Target: DUF317 domain-containing protein

Target sequence: MTVAPPGPGFSTSVEALRLREWLLGPGQATLVMDQFSADEFHLVVDDRADVHVNSKDGSFYLGWFPSGRPGTDGEGWKIAVTGTAKVRGYQMSFDTETPADVVAAAVARVLETSRRV

Starting antibody Fv, numbered sequentially along each chain: VH: QVQLVQSGAEVKKPGSSVKVSCKASGYTFTDSAISWVRQAPGQGLEYLGYILIYYDRANYNEKFKGRVTITADKSTSTAYMELSSLRSEDTAVYYCARSDYTPNGYQVLGVWGQGTMVTVSS VL: DVVMTQSPLSLPVTLGQPASISCRSSQSFELYAGLAEFNWFQQRPGQSPRRLIYKISNRDSGVPDRFSGSGSGTDFTLKISRVEAEDVGVYYCMQKLLSLLTFGQGTKLEIK

Predicted structure:
């Protein structure tokens, strides 16, 4: 859907052409990190100050690379879920400029899929 | 104005449960976490846990895991803390406190409720 | 396990004199890539705690400029440049590390 400028004969300003505002900027990584309970996850900060979160059972990983992961084109976040003998796991990545709020939504959804009935 | 209003004082017997409410107003409830902190008479502050409202995800102090349950009702902007298997040592004032989780405004325990006295006696 | 140790636990001060409260964490603040949060709280007699200082050194809204916070690593300090009668109460430091929030024991400030 597109927004057209006002046509000839309109007395109003061009305010109908306002740009959509997106959430921008990397925000606060605590929005992601506060989802990980200490009884199920542990955190390691490496010598580059990159942050690694692993579930204690080894089935979930989140990496936060505030300056970009070495050897990548600006990877700021990585999420990985371990597969089973029958079904492959998966991974996803976000660049350093991705808002932490967006990463937090992805993490929340991944963690929700792990809940047992 | 941001406010947290808690339910009234409770007198309970050992072995029972108590559920304290914390009604939030003056801000978007889902942009916050609600934490619970208690203070026994003459003692310091002791953290119990928090709930991330948007995600409905609670995290607990290990000391209380298994006895404490923290929940929220988004439709009434109210958080709850339930403590089970009460003992006399659980006699305390229980506070809720708000942390701001907006994308640009992260702050921890900035607004506190008035406290709820819970007395556990036989 | 994070332990927050405050010193002194009792602080009698003459009106108008400075006061200083120390807090030491068993875990270095810098080890967590800026994810740690360090705050100071005041609890006046009969009242709920009130946040004074957030993120080590930022005064909360309505907090007088005679209060200041500083520190790094494991050592943090709250200073009051000139103690007033309204400053009586208990002061708590707090560190948040991931999902864990730990309070110090409290420092009771009194006018002598």
């Amino acid at each position: 859907m597109t927004v057209a400028p006002p046509g000839p004969g309109f007395s109003t300003s061009v305010e109908a052409l306002r740009l959509r505002e997106w959430l921008l900027g990397p925000g606060q990584a605590t929005l992601v990190m506060d989802q990980f309970s200490a009884d199920e996850f542990h955190l390691v900060v490496d010598d580059r100050a990159d942050v690694h979160v692993n579930s204690k059972d080894g089935s979930f990983y989140l990496g936060w690379f505030p300056s970009g992961r070495p050897g990548t084109d600006g990877e700021g976040w990585k999420i990985a879920v371990t597969g089973t003998a029958k079904v492959r796991g998966y991974q996803m990545s976000f660049d350093t400029e991705t808002p932490a709020d967006v990463v937090a939504a992805a993490v929340a959804r991944v963690l929700e899929t792990s809940r047992r009935v | 104005q941001v406010q947290l209003v808690q339910s009234g004082a409770e007198v309970k017997k050992p072995g029972s449960s108590v559920k304290v409410s914390c009604k939030a107003s003056g801000y978007t409830f889902t942009d916050s976490a609600i934490s619970w902190v208690r203070q026994a008479p003459g003692q310091g502050l002791e953290y119990l846990g928090y709930i991330l409202i948007y995600y409905d995800r609670a995290n607990y102090n290990e000391k209380f895991k298994g006895r404490v349950t923290i929940t929220a009702d988004k439709s009434t902007s109210t958080a709850y803390m339930e403590l089970s298997s009460l003992r006399s040592e659980d006699t305390a004032v229980y506070y809720c406190a708000r942390s701001d989780y907006t994308p640009n405004g992260y702050q921890v325990l900035g607004v506190w409720g008035q406290g709820t006295m819970v007395t556990v006696s036989s | 396990d994070v332990v927050m140790t405050q010193s002194p636990l009792s602080l009698p001060v003459t009106l108008g004199q400075p006061a200083s409260i120390s807090c030491r964490s068993s875990q270095s603040f810098e080890l967590y890539a800026g994810l740690a949060e360090f705050n100071w709280f005041q609890q006046r007699p009969g009242q709920s705690p009130r946040r004074l200082i957030y993120k080590i050194s930022n005064r909360d809204s309505g907090v007088p400029d005679r209060f200041s916070g500083s520190g790094s690593g494991t050592d943090f300090t709250l200073k009051i440049s000139r103690v007033e009668a309204e400053d009586v109460g208990v002061y708590y430091c707090m560190q948040k590390l991931l999902s864990l929030l730990t309070f110090g024991q409290g420092t009771k400030l009194e006018i002598k």

All structures and outcomes here were computational predictions rather than measured results.

## Trial 1

Heavy-chain N59M and P103T ranked worse than the starting design. Met59 lay against target Gln35, Phe36 and Ser37 but lacked the asparagine's hydrogen bond to the Asp34 backbone. Thr103 lost the proline's packing against target Leu23 and Asp101. Either loss could have been responsible.

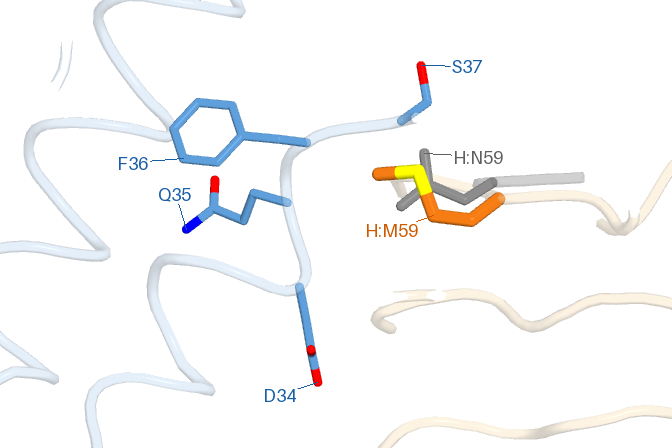
Heavy-chain N59M, with the old side chain gray, the new one orange, and target Asp34, Gln35, Phe36 and Ser37 blue. Here and below, any dashes link polar atoms that lie close in one sampled model; only those that persist from model to model count as bonds in the text.

## Trial 2

Heavy-chain Y55W and R57M gave a large predicted loss. Tyr55 had rested on target Gln35, Ala104, Ala105 and Ala108, and Arg57 on Gln35 and Leu111. The antibody shifted, leaving Trp55 grazing target Ala49 and Met57 against Val45. The alanine-rich helix may not have accommodated the larger ring.

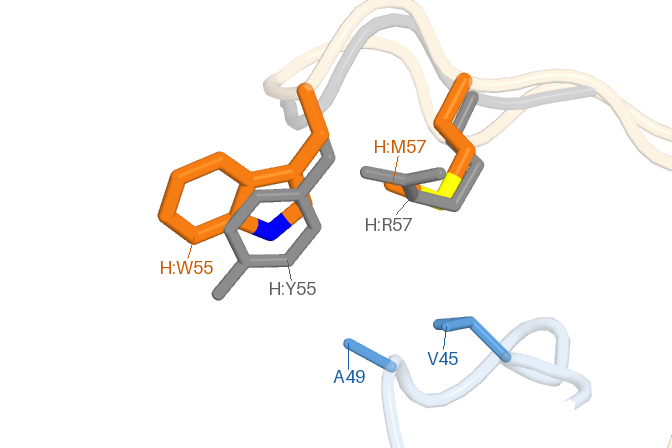
Heavy-chain Y55W and R57M near target Val45 and Ala49, with the old binder laid onto the new pose.

## Trial 3

Heavy-chain R57Y and P103V were predicted to be neutral, and the start remained the working design. In a changed pose, Tyr57 left target Gln35 and Leu111 to pack against Val45 and hydrogen-bond to its backbone. Val103 found no lasting partner. The new contacts may have offset those lost.

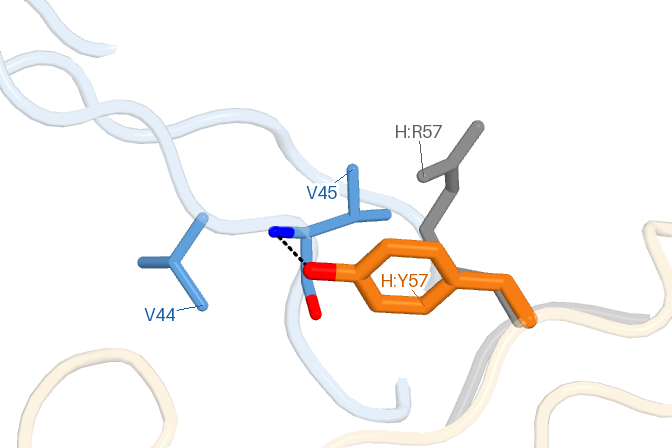
Heavy-chain R57Y near target Val44 and Val45, with the old binder laid onto the new pose.

## Trial 4

Light-chain L98I and S99L were strongly disfavored by the calculation. Leu98 had packed against target Met33 and Leu43, while Ser99 hydrogen-bonded to the Ala38 backbone. The variant could not be placed reliably, so altered branching and the missing hydroxyl were only possible causes.

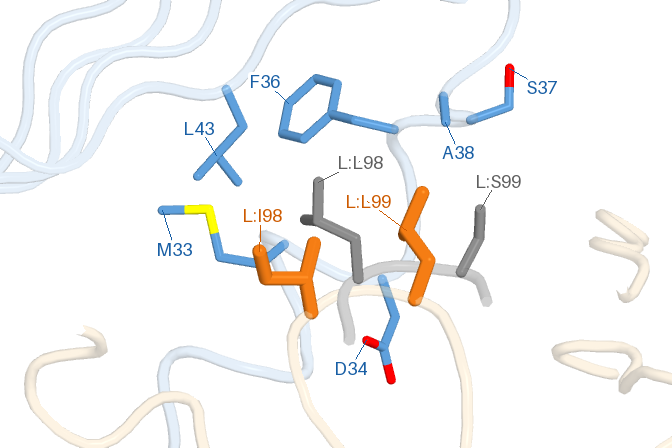
Light-chain L98I and S99L with target Met33, Ala38 and Leu43.

## Trial 5

Heavy-chain Y101F with light-chain S99Q ranked far worse. Tyr101 had contacted target Leu31 and hydrogen-bonded to Asp34, a bond that phenylalanine's ring cannot make. Glutamine may also have been too long to replace serine beside the target Ala38 backbone. No dependable pose emerged to support either explanation.

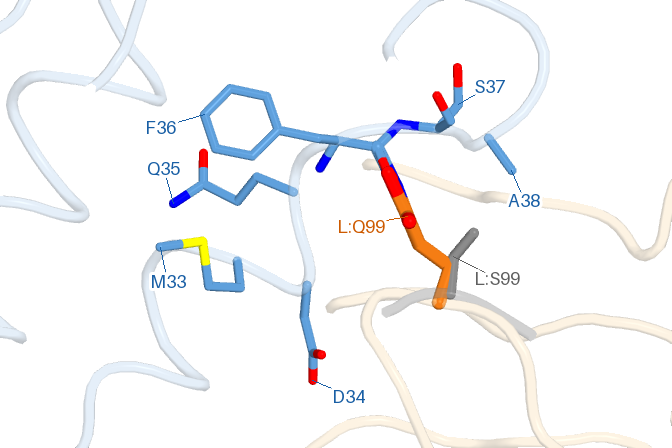
Light-chain S99Q with target residues Met33 through Ala38.

## Trial 6

Heavy-chain L52G and light-chain L35H were predicted to be highly deleterious. Leu52 had touched target Gln35, and Leu35 had occupied a largely hydrophobic patch of target Ala29, Thr30, Met33, Val51 and Trp64. The new pose was uncertain, but polar histidine plausibly suited that patch poorly, and glycine offered no side chain for packing.

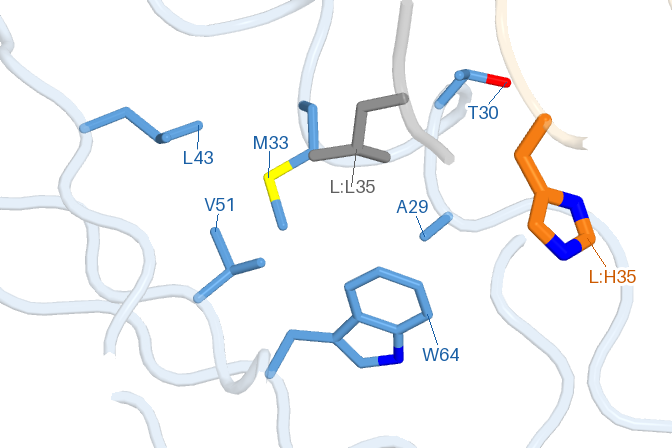
Light-chain L35H, laid onto the earlier pose, with target Met33, Val51 and Trp64.

## Trial 7

Heavy-chain Y55D and light-chain S99Y brought a large predicted loss. Tyr55 had covered the target's helical alanines and hydrogen-bonded to the Ala105 backbone. Aspartate would cover less and might be repelled by target Asp101, while Tyr99 might crowd the loop that serine had bonded to. Without a reliable pose, both explanations stayed tentative.

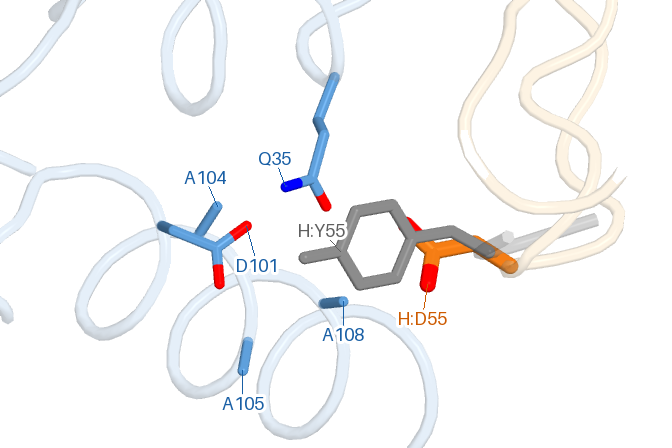
Heavy-chain Y55D, laid onto the earlier pose, with target Asp101, Ala104, Ala105 and Ala108.

## Trial 8

Heavy-chain Y106N and light-chain S99M were disfavored. Tyr106 had packed against target Gln28 and Thr30 and hydrogen-bonded to Asp34, whereas the shorter asparagine scarcely reached Gln28. Met99 traded serine's backbone hydrogen bond for faint contacts with target Met33, Asp34 and Phe36. Both sites appeared less well engaged.

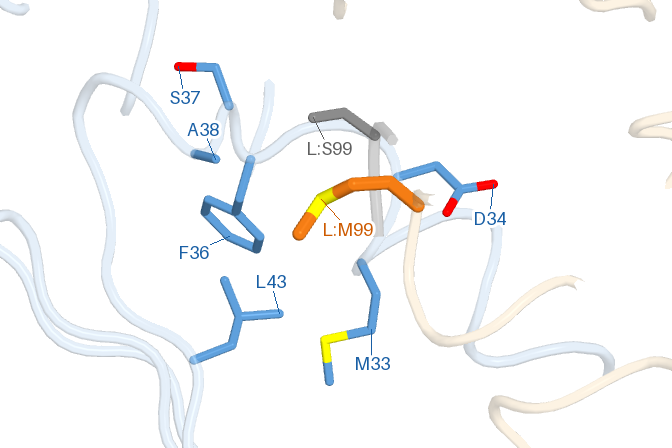
Light-chain S99M with target Met33, Asp34, Phe36 and Ala38.

## Trial 9

Heavy-chain P103R and light-chain L98F gave a predicted gain and entered the working design. Arg103, in CDR-H3, kept the proline's contacts with target Leu23 and Asp101. It added a salt bridge to Asp101, hydrogen bonds to the Leu24 and Gly25 backbone, and one from its own backbone to Gln28. A long, cationic donor seemed well matched to a loop beside an acid.

Phe98 kept target Leu43 and exchanged Met33 for Phe36, Ala38 and Phe41. Elsewhere, heavy-chain Tyr106 lost its hydrogen bond to target Asp34. Neither mutation was tested alone.

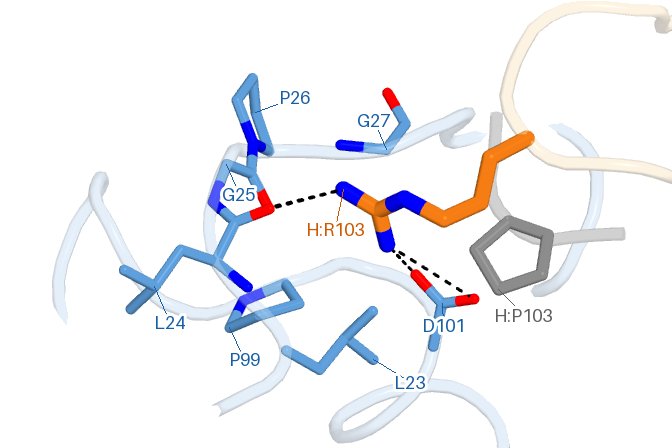
Heavy-chain P103R with target Leu23, Leu24, Gly25 and Asp101.

## Trial 10

Heavy-chain Y54R and A58T ranked better than the working design and were carried forward. Neither CDR-H2 position had held a steady contact, and Arg54 and Thr58 only brushed target Leu31 and Ser37, respectively. Heavy-chain Tyr101 gained target Thr30 and light-chain Ala33 gained Ala49, while light-chain Phe98 lost Ala38 and Phe41. These mixed changes did not clearly explain the gain.

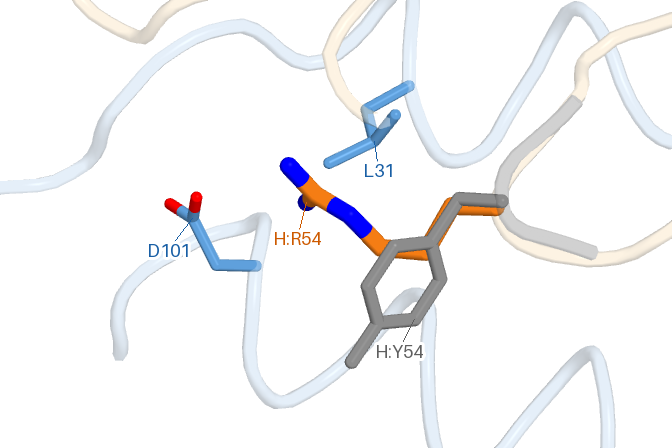
Heavy-chain Y54R with target Leu31 and Asp101.

## Trial 11

Heavy-chain G105D and light-chain L100V left the ranking about level and were not kept. Neither glycine nor aspartate at position 105 engaged the target, and Val100 added only a glancing contact with target Ala38. Both positions seemed peripheral.

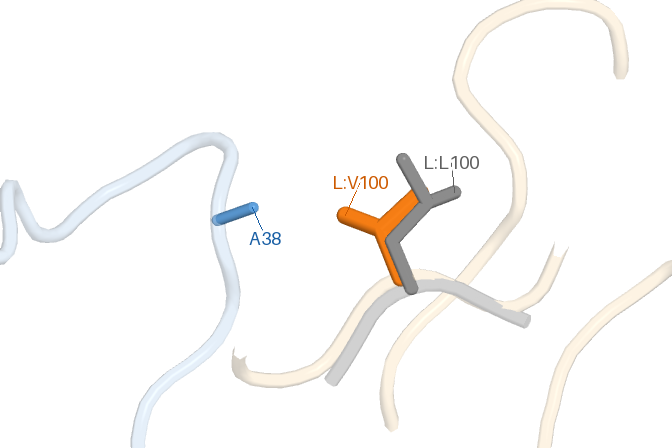
Light-chain L100V with target Ala38.

## Trial 12

Heavy-chain Y55R and light-chain Y32K were strongly disfavored. Arg55 still lay along the target's alanines and formed a salt bridge with Asp101, but lost the tyrosine's contacts with Leu31 and Gln35. Heavy-chain Arg103 meanwhile lost its own bridge to target Asp101 and its bonds to Gly25 and Gln28, suggesting that the arginines competed for one acid. Lys32 also gave up a slight contact with target Val45.

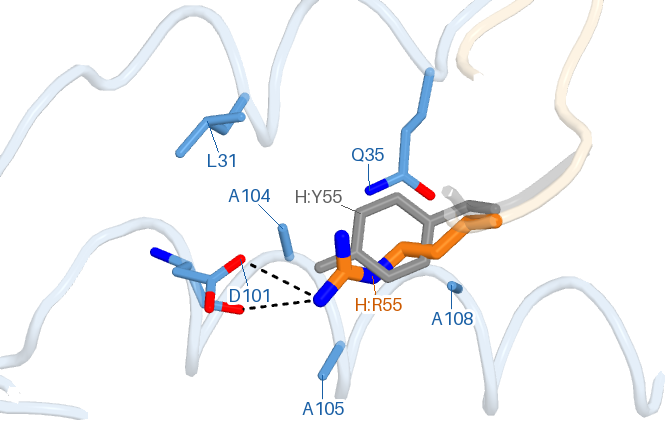
Heavy-chain Y55R with target Leu31, Gln35, Asp101 and Ala104.

## Trial 13

The reversions heavy-chain R103P and light-chain F98L produced a predicted loss. Pro103 retained only the backbone hydrogen bond to target Gln28, and heavy-chain Arg54 took over the salt bridge to Asp101. Leu98 contacted target Leu43 just as phenylalanine had. The contacts therefore pointed to Arg103 as the larger contributor, though the paired change could not establish it.

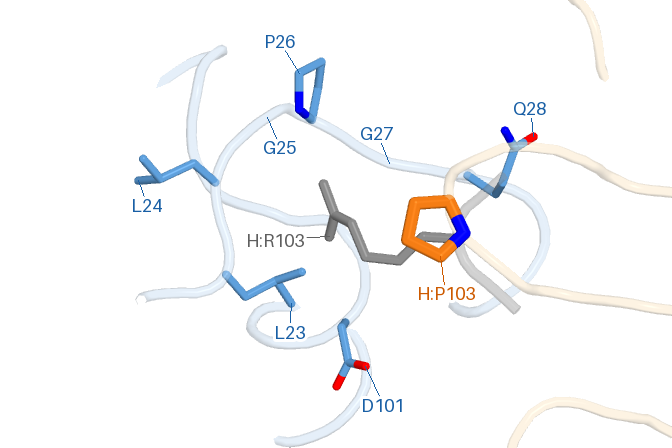
Heavy-chain R103P with target Leu23 through Gln28, and Asp101.

## Trial 14

Heavy-chain R57Q and Y101K ranked far worse. Tyr101 had packed against target Thr30, Leu31 and Asp34 and hydrogen-bonded to the last. Lysine might have paired with that acid, but the pose changed and it merely skimmed target Ser67. Gln57 moved from target Gln35 and Leu111 to Val45. Losing both sets of helix contacts probably contributed.

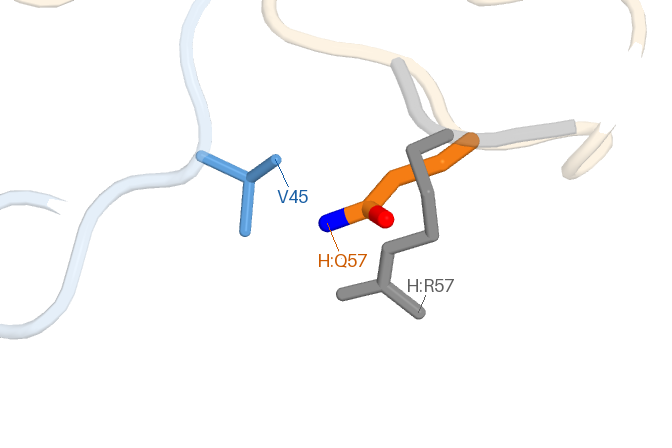
Heavy-chain R57Q near target Val45, with the old binder laid onto the new pose.

## Resulting design

The best design was that of trial 10, carrying heavy-chain Y54R, A58T and P103R and light-chain L98F. It ranked far better than the start, and its interface was predicted with confidence.

Final sequence: VH: QVQLVQSGAEVKKPGSSVKVSCKASGYTFTDSAISWVRQAPGQGLEYLGYILIRYDRTNYNEKFKGRVTITADKSTSTAYMELSSLRSEDTAVYYCARSDYTRNGYQVLGVWGQGTMVTVSS VL: DVVMTQSPLSLPVTLGQPASISCRSSQSFELYAGLAEFNWFQQRPGQSPRRLIYKISNRDSGVPDRFSGSGSGTDFTLKISRVEAEDVGVYYCMQKLFSLLTFGQGTKLEIK

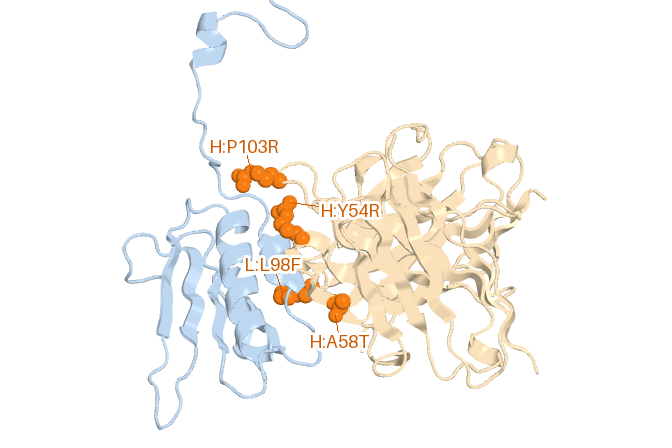
The whole final complex, with the target pale blue, the binder pale orange, and side chains that differ from the start as orange spheres.

## What the predictions favored

The favored design surrounded target Asp34 with polar partners: a hydrogen bond from heavy-chain Tyr101, a salt bridge from light-chain Lys96, and a bond to its backbone from heavy-chain Tyr50. Heavy-chain Arg103 paired with target Asp101 and the neighboring loop, and heavy-chain Lys65 with target Asp39.

For packing, the calculation favored tyrosines at heavy-chain 55 and 106, leucine at light-chain 35 in the hydrophobic patch, and phenylalanine or leucine at light-chain 98 against target Leu43. Heavy-chain Arg54 and Thr58 helped as a pair, for unclear reasons.

Every trial paired two mutations, so the cautions remained inferences. The predictions argued against replacing heavy-chain Tyr55 or Tyr101, enlarging light-chain Ser99, making light-chain 35 polar, or displacing heavy-chain Arg103 from target Asp101. Each replacement of heavy-chain Arg57 came with a different pose, and none with a predicted gain.